Notebook: a three-helix-and-more minibinder against a BclB domain-containing protein

The target was a BclB domain-containing protein from Lysinibacillus; the chain used may be one domain of it. The binder was a helical minibinder of 77 residues.

Target sequence: MNNRRCNNEPSIFKCDKFGTFTANDAKCINVSIPAEGSIIPFSSGISLSVFEDIFGDIDGSLLGFGTASNFVPIVNNSIDLTNFLTEAFVVSRAGKITAISATFTTIAGVIFDGSVTIRAQIFLAPKGSNIFTGTSASIDLAPPITGPDPTGQITFASANTPPVQVNVGDRLIMVFYISSTTGNVDVDLIIGDANAGINIV
Starting binder sequence: HRRLDDEEYDALVKLLATVIFAYLQDNGGRFGRSNITLEDVIDLLKDKSFDEILEIVQELDGHHRDQALSILRRYFR

Predicted starting complex, target first:
């Protein structure tokens, strides 16, 4: 018995997650299933410090999973964790990072005349490496944190980002650091609470 | 042996005052907020010797003391 379906294939090799359905008189109907992803959360659990000294050297902080590592130097878009404990997510299947969201709530900061923008960014080390390099999974939080007293200010961002390919065994760290300043800011220290997430598809 | 110049010392004082202020915010919230500002803390530290500032840092606890010690290590490696 031949059915009236364009393609009745409950056992076909290429069926999608919903499977097949019967079309009426005129047409087969295709259903597109949105790609699913995994959300990976990060949380400081303790206060974070984002720091830029009078020479422009930047220290960031690594968000863990209810923990954090503060005062980690960032040099040339890289972080060397050879002699540090890491706050890393280990990739368990190949995929792509497609979105990032992050929030920072200021507890305290130095007094300054201007503004400070905080960046949240995934740094990636390939399997076998302790050198983590900044990826396009990156977002500047808004609004900028403004002086003279930054206490209590909240900054946040969420966006889709250019996809970042990740492979099994890659390690991902979530890093908060100062991306830019405006005005009269000679040294920046902002202390606060941070939370973030990424989507991997 | 290196001594801090005046600009470096002024920056260090502001940084330590910021950590001390964060500590006071965390410990004051349950019982009401103090009227003390960060500028008040900076002014208090400017009147103290470095040894007196170190004593205040040693009286911090938890991650606030760790933050203060990390700042000190950056300036006095």
């Amino acid at each position: 018995m031949n059915n009236r379906r364009c393609n009745n294939e409950p056992s076909i090799f290429k069926c999608d997650k919903f499977g097949t359905f019967t079309a009426n008189d005129a047409k087969c109907i295709n259903v597109s299933i949105p790609a699913e992803g995994s959300i990976i959360p990060f949380s400081s659990g303790i206060s974070l410090s984002v720091f830029e000294d009078i020479f422009g050297d930047i220290d960031g902080s690594l968000l863990g999973f209810g923990t954090a590592s503060n005062f980690v130097p960032i040099v040339n878009n890289s972080i060397d964790l050879t002699n540090f404990l890491t706050e890393a997510f280990v990739v368990s299947r190949a995929g792509k990072i497609t979105a990032i969201s992050a929030t920072f709530t200021t507890i305290a900061g130095v007094i300054f005349d201007g503004s400070v923008t905080i960046r949240a960014q995934i740094f990636l080390a390939p399997k076998g490496s302790n050198i983590f390099t900044g990826t396009s999974a990156s977002i500047d939080l808004a609004p900028p944190i403004t002086g003279p007293d930054p206490t209590g200010q909240i900054t946040f961002a969420s966006a889709n980002t250019p996809p970042v390919q990740v492979n099994v065994g890659d390690r991902l760290i979530m890093v908060f650091y100062i991306s830019s300043t405006t005005g009269n800011v000679d040294v920046d220290l902002i202390i606060g609470d941070a939370n973030a997430g990424i989507n991997i598809v | 042996h290196r001594r801090l110049d005046d600009e470096e010392y002024d920056a260090l004082v502001k940084l330590l005052a910021t950590v001390i202020f964060a500590y006071l915010q965390d410990n004051g919230g349950r019982f009401g907020r103090s009227n003390i500002t960060l500028e008040d803390v900076i002014d208090l530290l400017k009147d103290k010797s470095f040894d007196e500032i170190l004593e205040i840092v040693q009286e911090l606890d938890g991650h606030h003391r760790d933050q203060a010690l990390s700042i000190l290590r950056r300036y006095f490696r």

The site on the target was mostly nonpolar: Phe51, Phe71, Ala108, Val110, Val187, Leu189 and Ile191, with Ser47 at one edge and the acids Asp53 and Asp59 at another. The binder met it mainly with helices 1 and 4. From helix 1, Leu15 lay against target Phe51, Val187 and Leu189, Thr18 against Ala108 to Val110 and Leu189, and Ala22 against Ile191. From helix 4, His63 and Gln67 hydrogen-bonded to Ser47, Ile71 covered target Phe71, and Arg74 paired with Asp53 and Asp59.

Every structure and every change in binding reported here was computed; none was measured. Each variant was built on the working design, the best so far, and replaced it only if predicted to bind better.

1. Variant Ala11→Gly, Arg74→Gln behaved, in the prediction, as a badly compromised binder. Both residues were on binder helices, 1 and 4. Arg74 had packed on target Phe51 and formed salt bridges with Asp53 and Asp59, while Ala11 only grazed Ile54 and Val187. The variant gave no reliable placement, so its new contacts could not be read. Gln74 has no charge to offer the two acids, which probably hurt, though the glycine may have contributed. The working design stayed as it was.

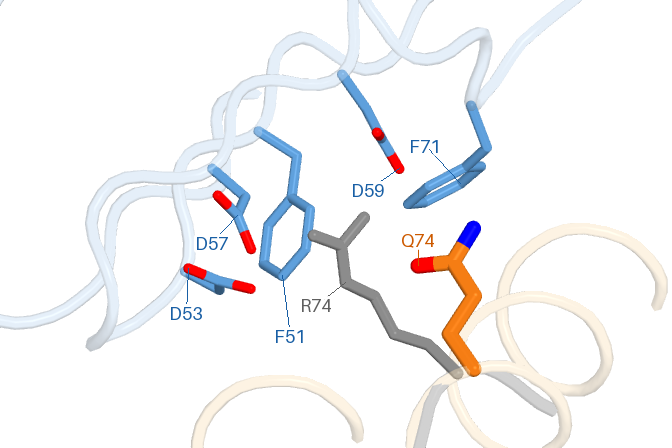
Close-up of Arg74→Gln laid onto the earlier design's pose, with the old side chain gray, the new one orange and target residues, including Phe51, Asp53 and Asp59, blue. Throughout, dashed lines are the polar contacts of just the one model drawn; only those that persist from model to model count as bonds in the text.

2. Leu15→Phe, Glu39→Lys, Arg74→Glu: a much worse binder, by prediction. Leu15 had filled a nonpolar patch of target Phe51, Val187 and Leu189; Glu39, on helix 2, had no steady contact. Again the complex could not be placed with confidence. Glu74 would set a negative charge near Asp53 and Asp59, a likely source of repulsion, but the larger Phe15 was not tested apart from it. The substitutions were dropped.

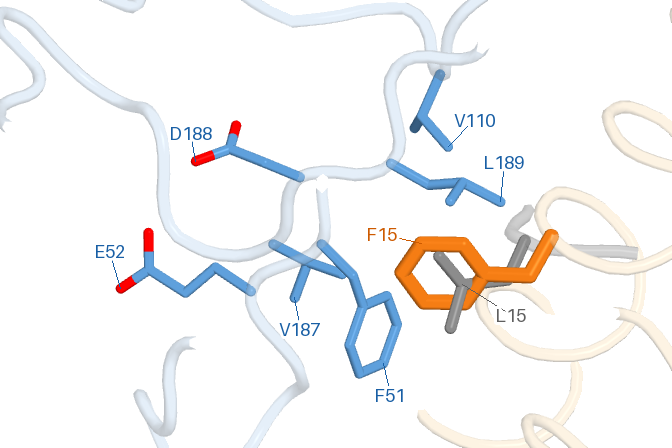
Close-up of Leu15→Phe near target Phe51, Val187 and Leu189.

3. Introducing Thr18→Val, Glu59→Lys into the binder was predicted to lower its affinity for the target greatly. Thr18, in the middle of helix 1, had packed on target Ala108, Gly109, Val110 and Leu189. Glu59, on helix 3, had touched nothing steadily. No dependable pose came back, and the old contacts don't explain why: valine is nonpolar and close to threonine in size. The working design was kept.

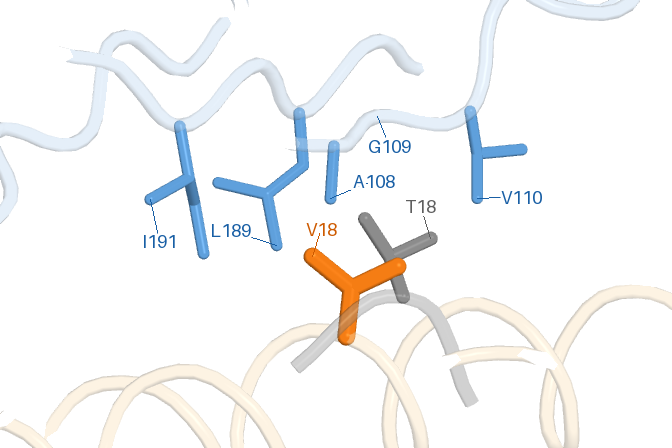
Close-up of Thr18→Val near target Ala108, Gly109, Val110, Leu189 and Ile191.

4. I'd call Gln67→Met, Arg74→Lys a predicted winner for binding the target. On helix 4, Gln67 had hydrogen-bonded to Ser47 and Ser49 and packed on target Phe71. Met67 gave up those hydrogen bonds and lay against Ser47, Leu48, Phe71 and Ile191. Lys74 held its place on Phe51 and its salt bridge with Asp59, but lost the one with Asp53. Glu8 also came to rest on Ile54. The nonpolar methionine probably suited this greasy stretch better, though the pair was not separated. Both substitutions were carried forward in the new working design.

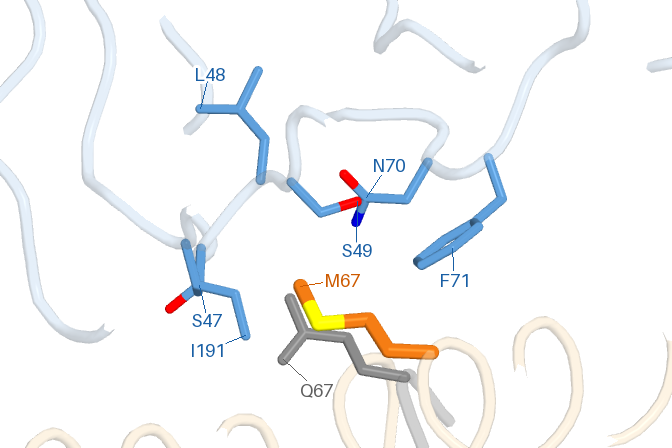
Close-up of Gln67→Met near target Ser47, Leu48, Ser49, Phe71 and Ile191.

5. Ala11→Lys, Gly62→Asp, Leu72→Ile, applied to this binder, yielded a predicted binder about equivalent to the running best. Lys11 grazed target Asp186 and Val187, where Ala11 had only grazed Val187. Position 62, in a loop, and position 72, on helix 4, had no steady contact before or after. With so little altered at the interface, a flat result is unsurprising. None of the three was adopted.

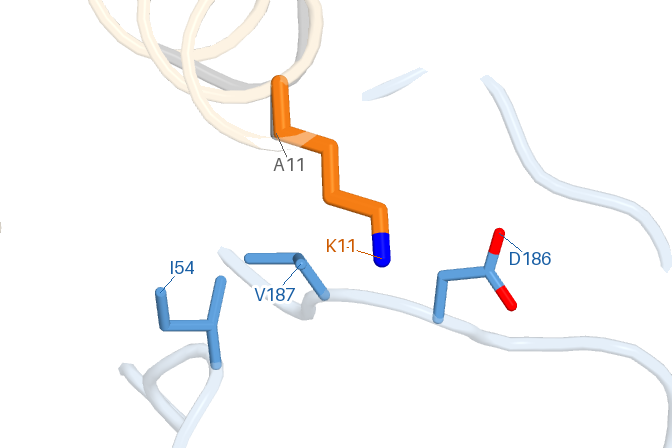
Close-up of Ala11→Lys near target Ile54, Asp186 and Val187.

6. Variant Glu39→Leu, His64→Arg behaved as a compromised binder in the prediction. Arg64, on helix 4, gained a hydrogen bond to target Ser47, which His64 had only brushed. Around the same serine, however, Asp26 lost its hydrogen bond and His63 and Met67 lost their packing. The new bond seems to have cost more than it brought. Residue 39 touched nothing steadily either way. The working design did not change.

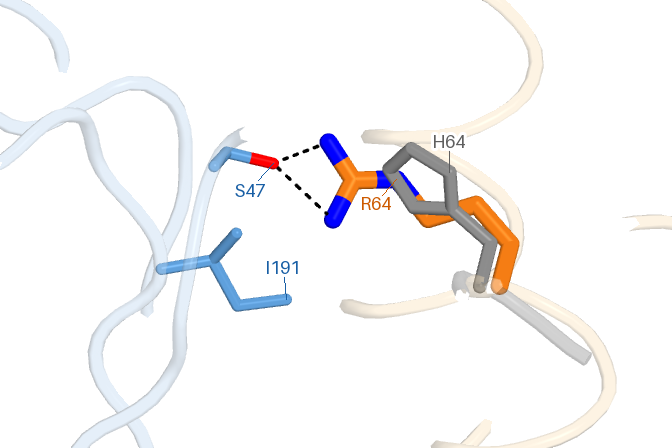
Close-up of His64→Arg near target Ser47 and Ile191.

7. Ser70→Thr, Ile71→Arg: a much worse binder, by prediction. These neighbors on helix 4 had both packed on the target's Phe71. With the substitutions, no trustworthy pose was found. A charged arginine in place of isoleucine is a poor match for that aromatic ring's nonpolar surroundings, and was probably the heavier burden, though Thr70 was not tested alone. Neither was kept.

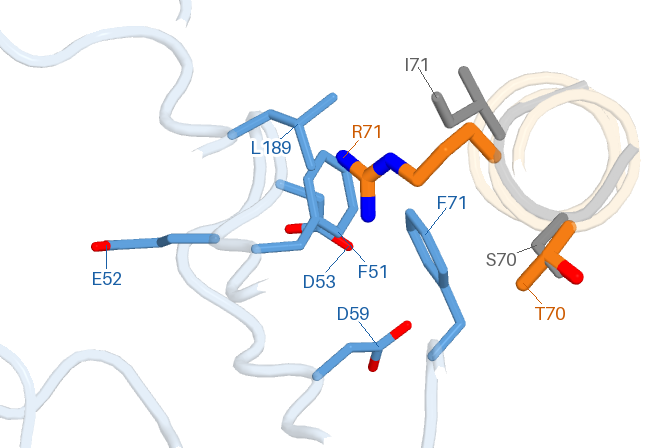
Close-up of Ser70→Thr and Ile71→Arg laid onto the earlier design's pose, near target Phe51, Phe71 and Leu189.

8. Introducing Asp26→Ala, Glu39→Ala, Arg77→Glu into the binder was predicted to lower its affinity for the target. Asp26, toward the end of helix 1, had hydrogen-bonded to target Ser47; Ala26 made no steady contact. Arg77, in the terminal loop, had lightly touched Asp57, and Glu77 did not. Residue 39 stayed clear of the target. Alanine cannot replace the side-chain hydrogen bond, a likely part of the loss, but the three changes were not untangled. The working design stood.

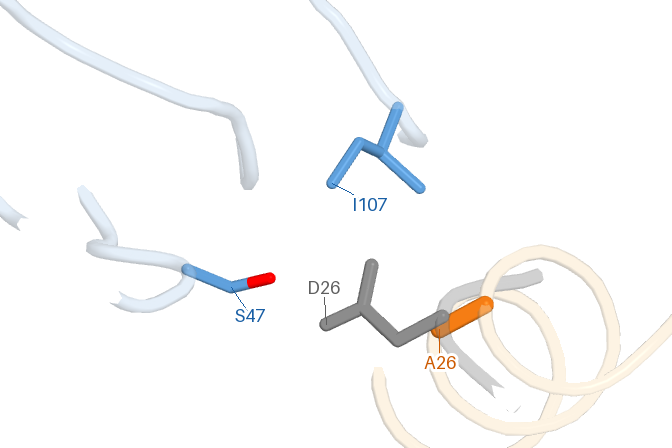
Close-up of Asp26→Ala near target Ser47 and Ile107.

9. I'd call Glu8→Ala, Leu38→Arg a predicted loser for binding the target. Glu8, near the start of helix 1, had packed on Ile54, and Ala8 scarcely reached it. On helix 2, Leu38 had only skimmed Gly109; Arg38 hydrogen-bonded to the backbone of Gly109 and packed on Ile111. On contacts alone, position 38 gained, so they don't fully explain the drop. Both substitutions were set aside.

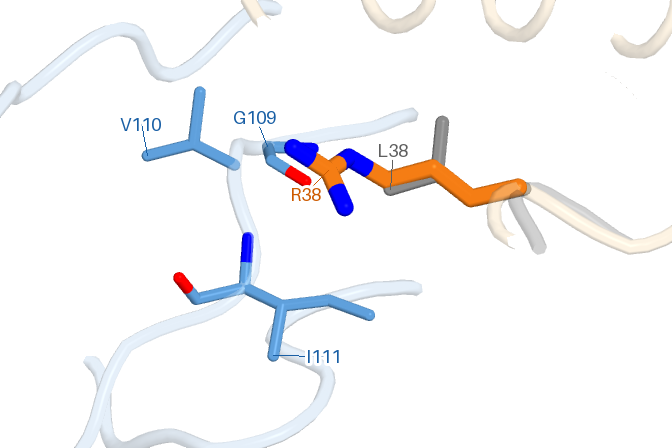
Close-up of Leu38→Arg near target Gly109, Val110 and Ile111.

10. Thr18→Val, Asp26→Glu, Gly28→Ala, applied to this binder, yielded a much tighter binder of the target, by prediction. Thr18 had packed on Ala108, Gly109 and Leu189; Val18 kept these and added Val110 and Ile191. Glu26 kept the hydrogen bond to Ser47 and added packing on Ile107. Residue 28, at the end of helix 1, touched nothing steadily. Nonpolar valine probably fits this nonpolar patch well, yet the same substitution had sat in a failed variant beside Glu59→Lys on an earlier background, so its own share is uncertain. All three were carried forward in the new working design.

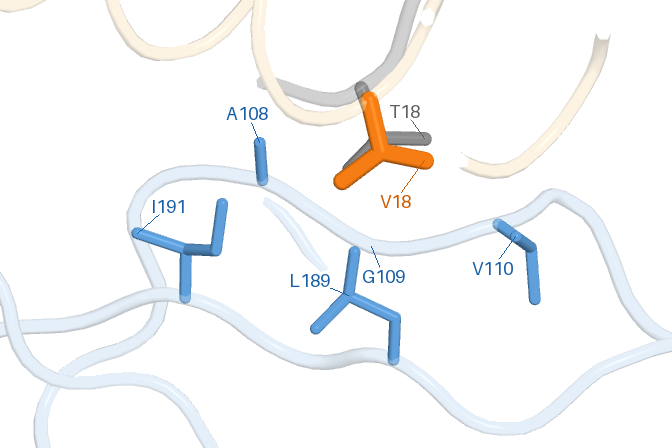
Close-up of Thr18→Val near target Ala108, Gly109, Val110, Leu189 and Ile191.

11. Variant Glu8→Tyr, Leu38→Val behaved as a binder predicted to be about equivalent to the running best. Tyr8 packed on target Ile54 and Phe55, where Glu8 had merely grazed Ile54. Val38 kept a light touch on Gly109 but lost the one on Val110. The added aromatic contact at this edge apparently bought little. The working design stayed.

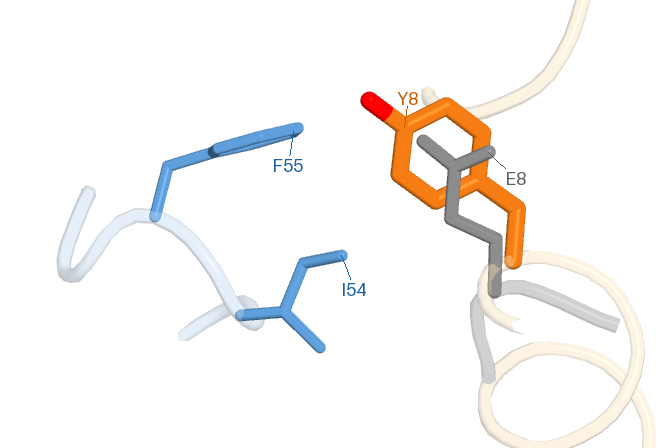
Close-up of Glu8→Tyr near target Ile54 and Phe55.

12. Glu39→Gln, Ile71→Val: no real change in predicted binding. Val71 packed on the target's Phe71 just as Ile71 had, and Gln39 made only a faint contact with Ile111. Valine is smaller but still nonpolar, which may be why it served. The substitutions were not taken up.

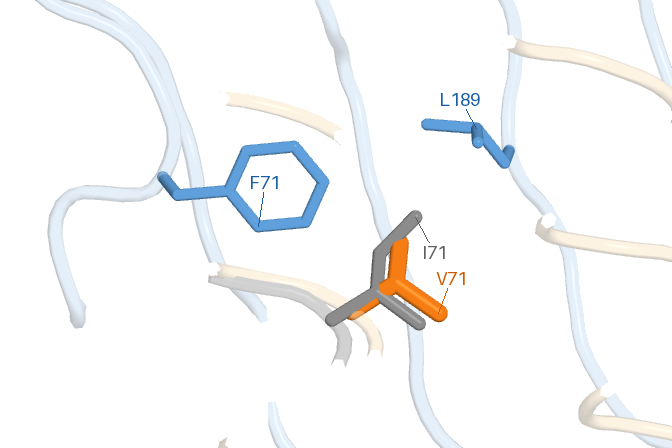
Close-up of Ile71→Val near target Phe71 and Leu189.

13. Introducing Ala11→Lys, Phe21→Tyr, Lys74→Arg into the binder was predicted to keep its affinity for the target about the same. Lys11 packed on Phe112 and formed a salt bridge with Asp186. Arg74 paired with both Asp53 and Asp59 but left Phe51. Tyr21, on helix 1, stayed on Ala108 as Phe21 had. Elsewhere, Leu15 lost Phe51 and Val18 lost Ile191. The gains in charge pairing may have been offset by lost nonpolar packing. The working design was retained.

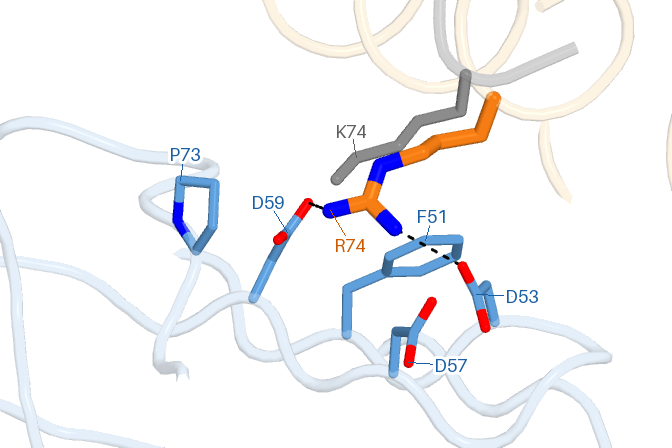
Close-up of Lys74→Arg near target Phe51, Asp53, Asp57 and Asp59.

14. I'd call Phe21→Tyr, Leu38→Phe neutral for binding the target, as predicted. Tyr21 lightly touched Ile107, Ala108 and Thr151 in place of Phe21's firmer packing on Ala108. Phe38 brushed Val110 only, where Leu38 had brushed Gly109 as well. Both positions kept an aromatic or nonpolar character, which may account for the small effect. Nothing was carried forward.

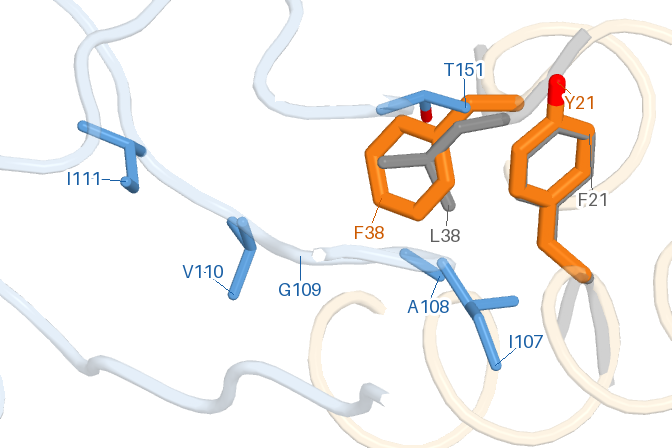
Close-up of Phe21→Tyr and Leu38→Phe near target Ile107, Ala108, Val110 and Thr151.

15. His63→Gln, His64→Ile, Lys74→Tyr, applied to this binder, yielded a much looser binder of the target, by prediction. All three sat on helix 4. His63 had packed on Ile46 and Ser47 and hydrogen-bonded to Ser47, including its backbone; His64 had only brushed that serine; Lys74 had held Phe51 and Asp59. The variant could not be docked convincingly. Tyr74 lacks the positive charge that paired with Asp59, one probable cause among three changes. The working design remained.

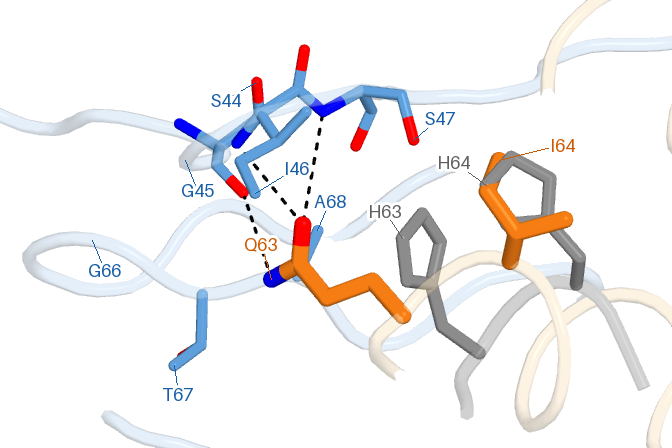
Close-up of His63→Gln and His64→Ile near target Ile46 and Ser47.

16. Variant Ala22→Glu, His63→Ile behaved, in the prediction, as a badly compromised binder. Glu22, on helix 1, still packed on Ile191 and added Ala108. Ile63 kept Ile46 but lost Ser47 and its hydrogen bonds, and Glu26 lost both Ser47 and Ile107. New contacts from Glu8 to Phe55, Ala11 to Ile54 and Lys74 to Asp53 did not make up for this. The lost polar contacts at Ser47 are a likely factor, though a charge at position 22 may matter too. Neither was adopted.

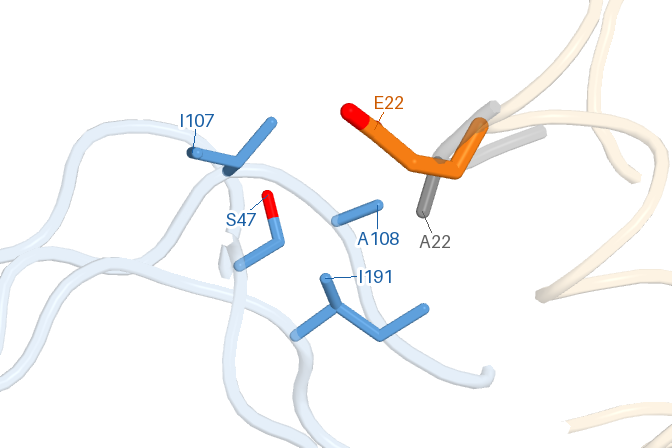
Close-up of Ala22→Glu near target Ser47, Ile107, Ala108 and Ile191.

17. Leu15→Lys, Val18→Ile, Ala22→Ile: a much worse binder, by prediction. These residues line the face of helix 1 that met Phe51, Val187, Leu189, Ala108 to Val110 and Ile191. No believable pose emerged. Lys15 would put a charge among nonpolar target residues, a probable fault, but the bulkier isoleucines were not tested separately. The working design was untouched.

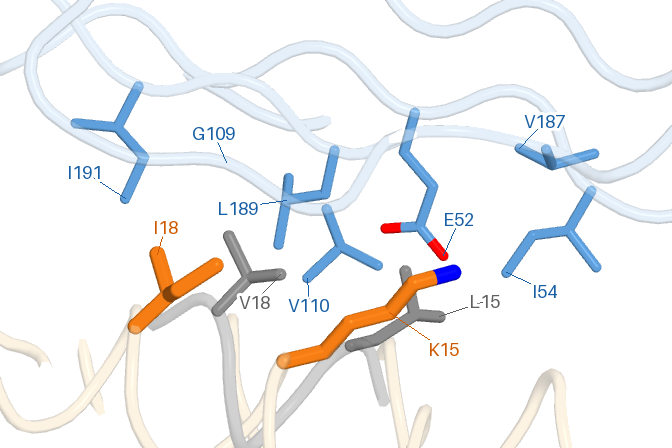
Close-up of Leu15→Lys and Val18→Ile near target Val110, Val187, Leu189 and Ile191.

18. Introducing Leu15→Ile, Glu26→Arg into the binder was predicted to lower its affinity for the target greatly. Ile15 kept all of Leu15's contacts, with Phe51, Val187 and Leu189. Arg26 kept Ile107 and gained a salt bridge with Asp193, but lost the hydrogen bond to Ser47. His64 picked up a hydrogen bond to that serine, and Tyr75 packed on Ile54. These contacts don't explain so large a drop. Both substitutions were rejected.

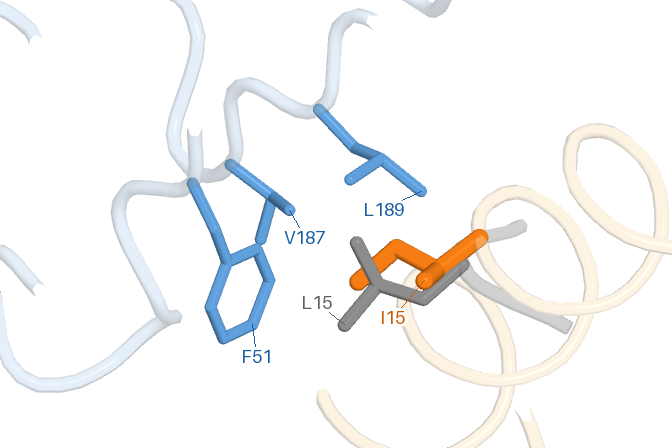
Close-up of Leu15→Ile near target Phe51, Val187 and Leu189.

The best design overall was therefore the one from variant 10, carrying Thr18→Val, Asp26→Glu, Gly28→Ala, Gln67→Met and Arg74→Lys. It was predicted to bind far better than the starting design.

Final binder sequence: HRRLDDEEYDALVKLLAVVIFAYLQENAGRFGRSNITLEDVIDLLKDKSFDEILEIVQELDGHHRDMALSILRKYFR

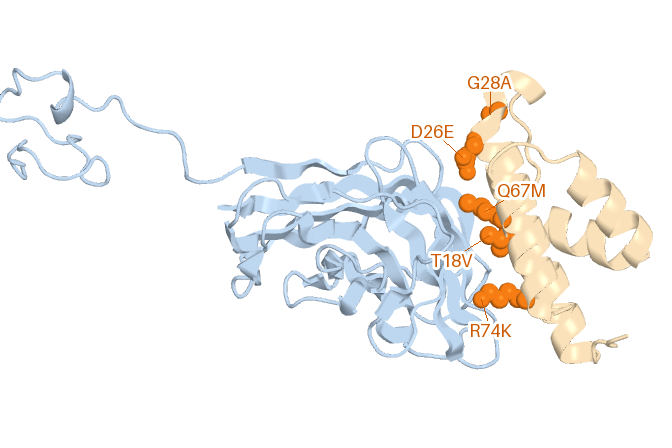
The whole final complex, with the target pale blue, the binder pale orange and the side chains that differ from the start shown as orange spheres.

What this target wants from a binder, as far as the predictions go, is a nonpolar core with a few well-placed polar contacts around it. On helix 1, they favor leucine at 15, against Phe51, Val187 and Leu189; phenylalanine, lysine and isoleucine there all appeared in much weaker variants, always with other changes. Valine at 18 belonged to the largest gain but also to an early failure, so it is favored with some doubt. Alanine at 22 is the safe choice beside Ile191, since glutamate and isoleucine appeared only in failures. Position 21 accepted phenylalanine or tyrosine.

On helix 4, a nonpolar residue at 71 suits the target's Phe71: isoleucine and valine served alike, while arginine came with a collapse. Methionine at 67 came with a gain. Position 74 needs a positive charge for Asp59, and lysine and arginine both sufficed; glutamine, glutamate and tyrosine each accompanied a large loss. Around Ser47, the predictions favor histidine at 63 and an acid at 26.

Positions 11, 38 and 39 lie at the margin and tolerated several changes, though arginine at 38 and leucine or alanine at 39 appeared in weaker variants. The main things to avoid are charges set against the nonpolar patch, negative charge near Asp53 and Asp59, and new contacts at Ser47 that displace those already there.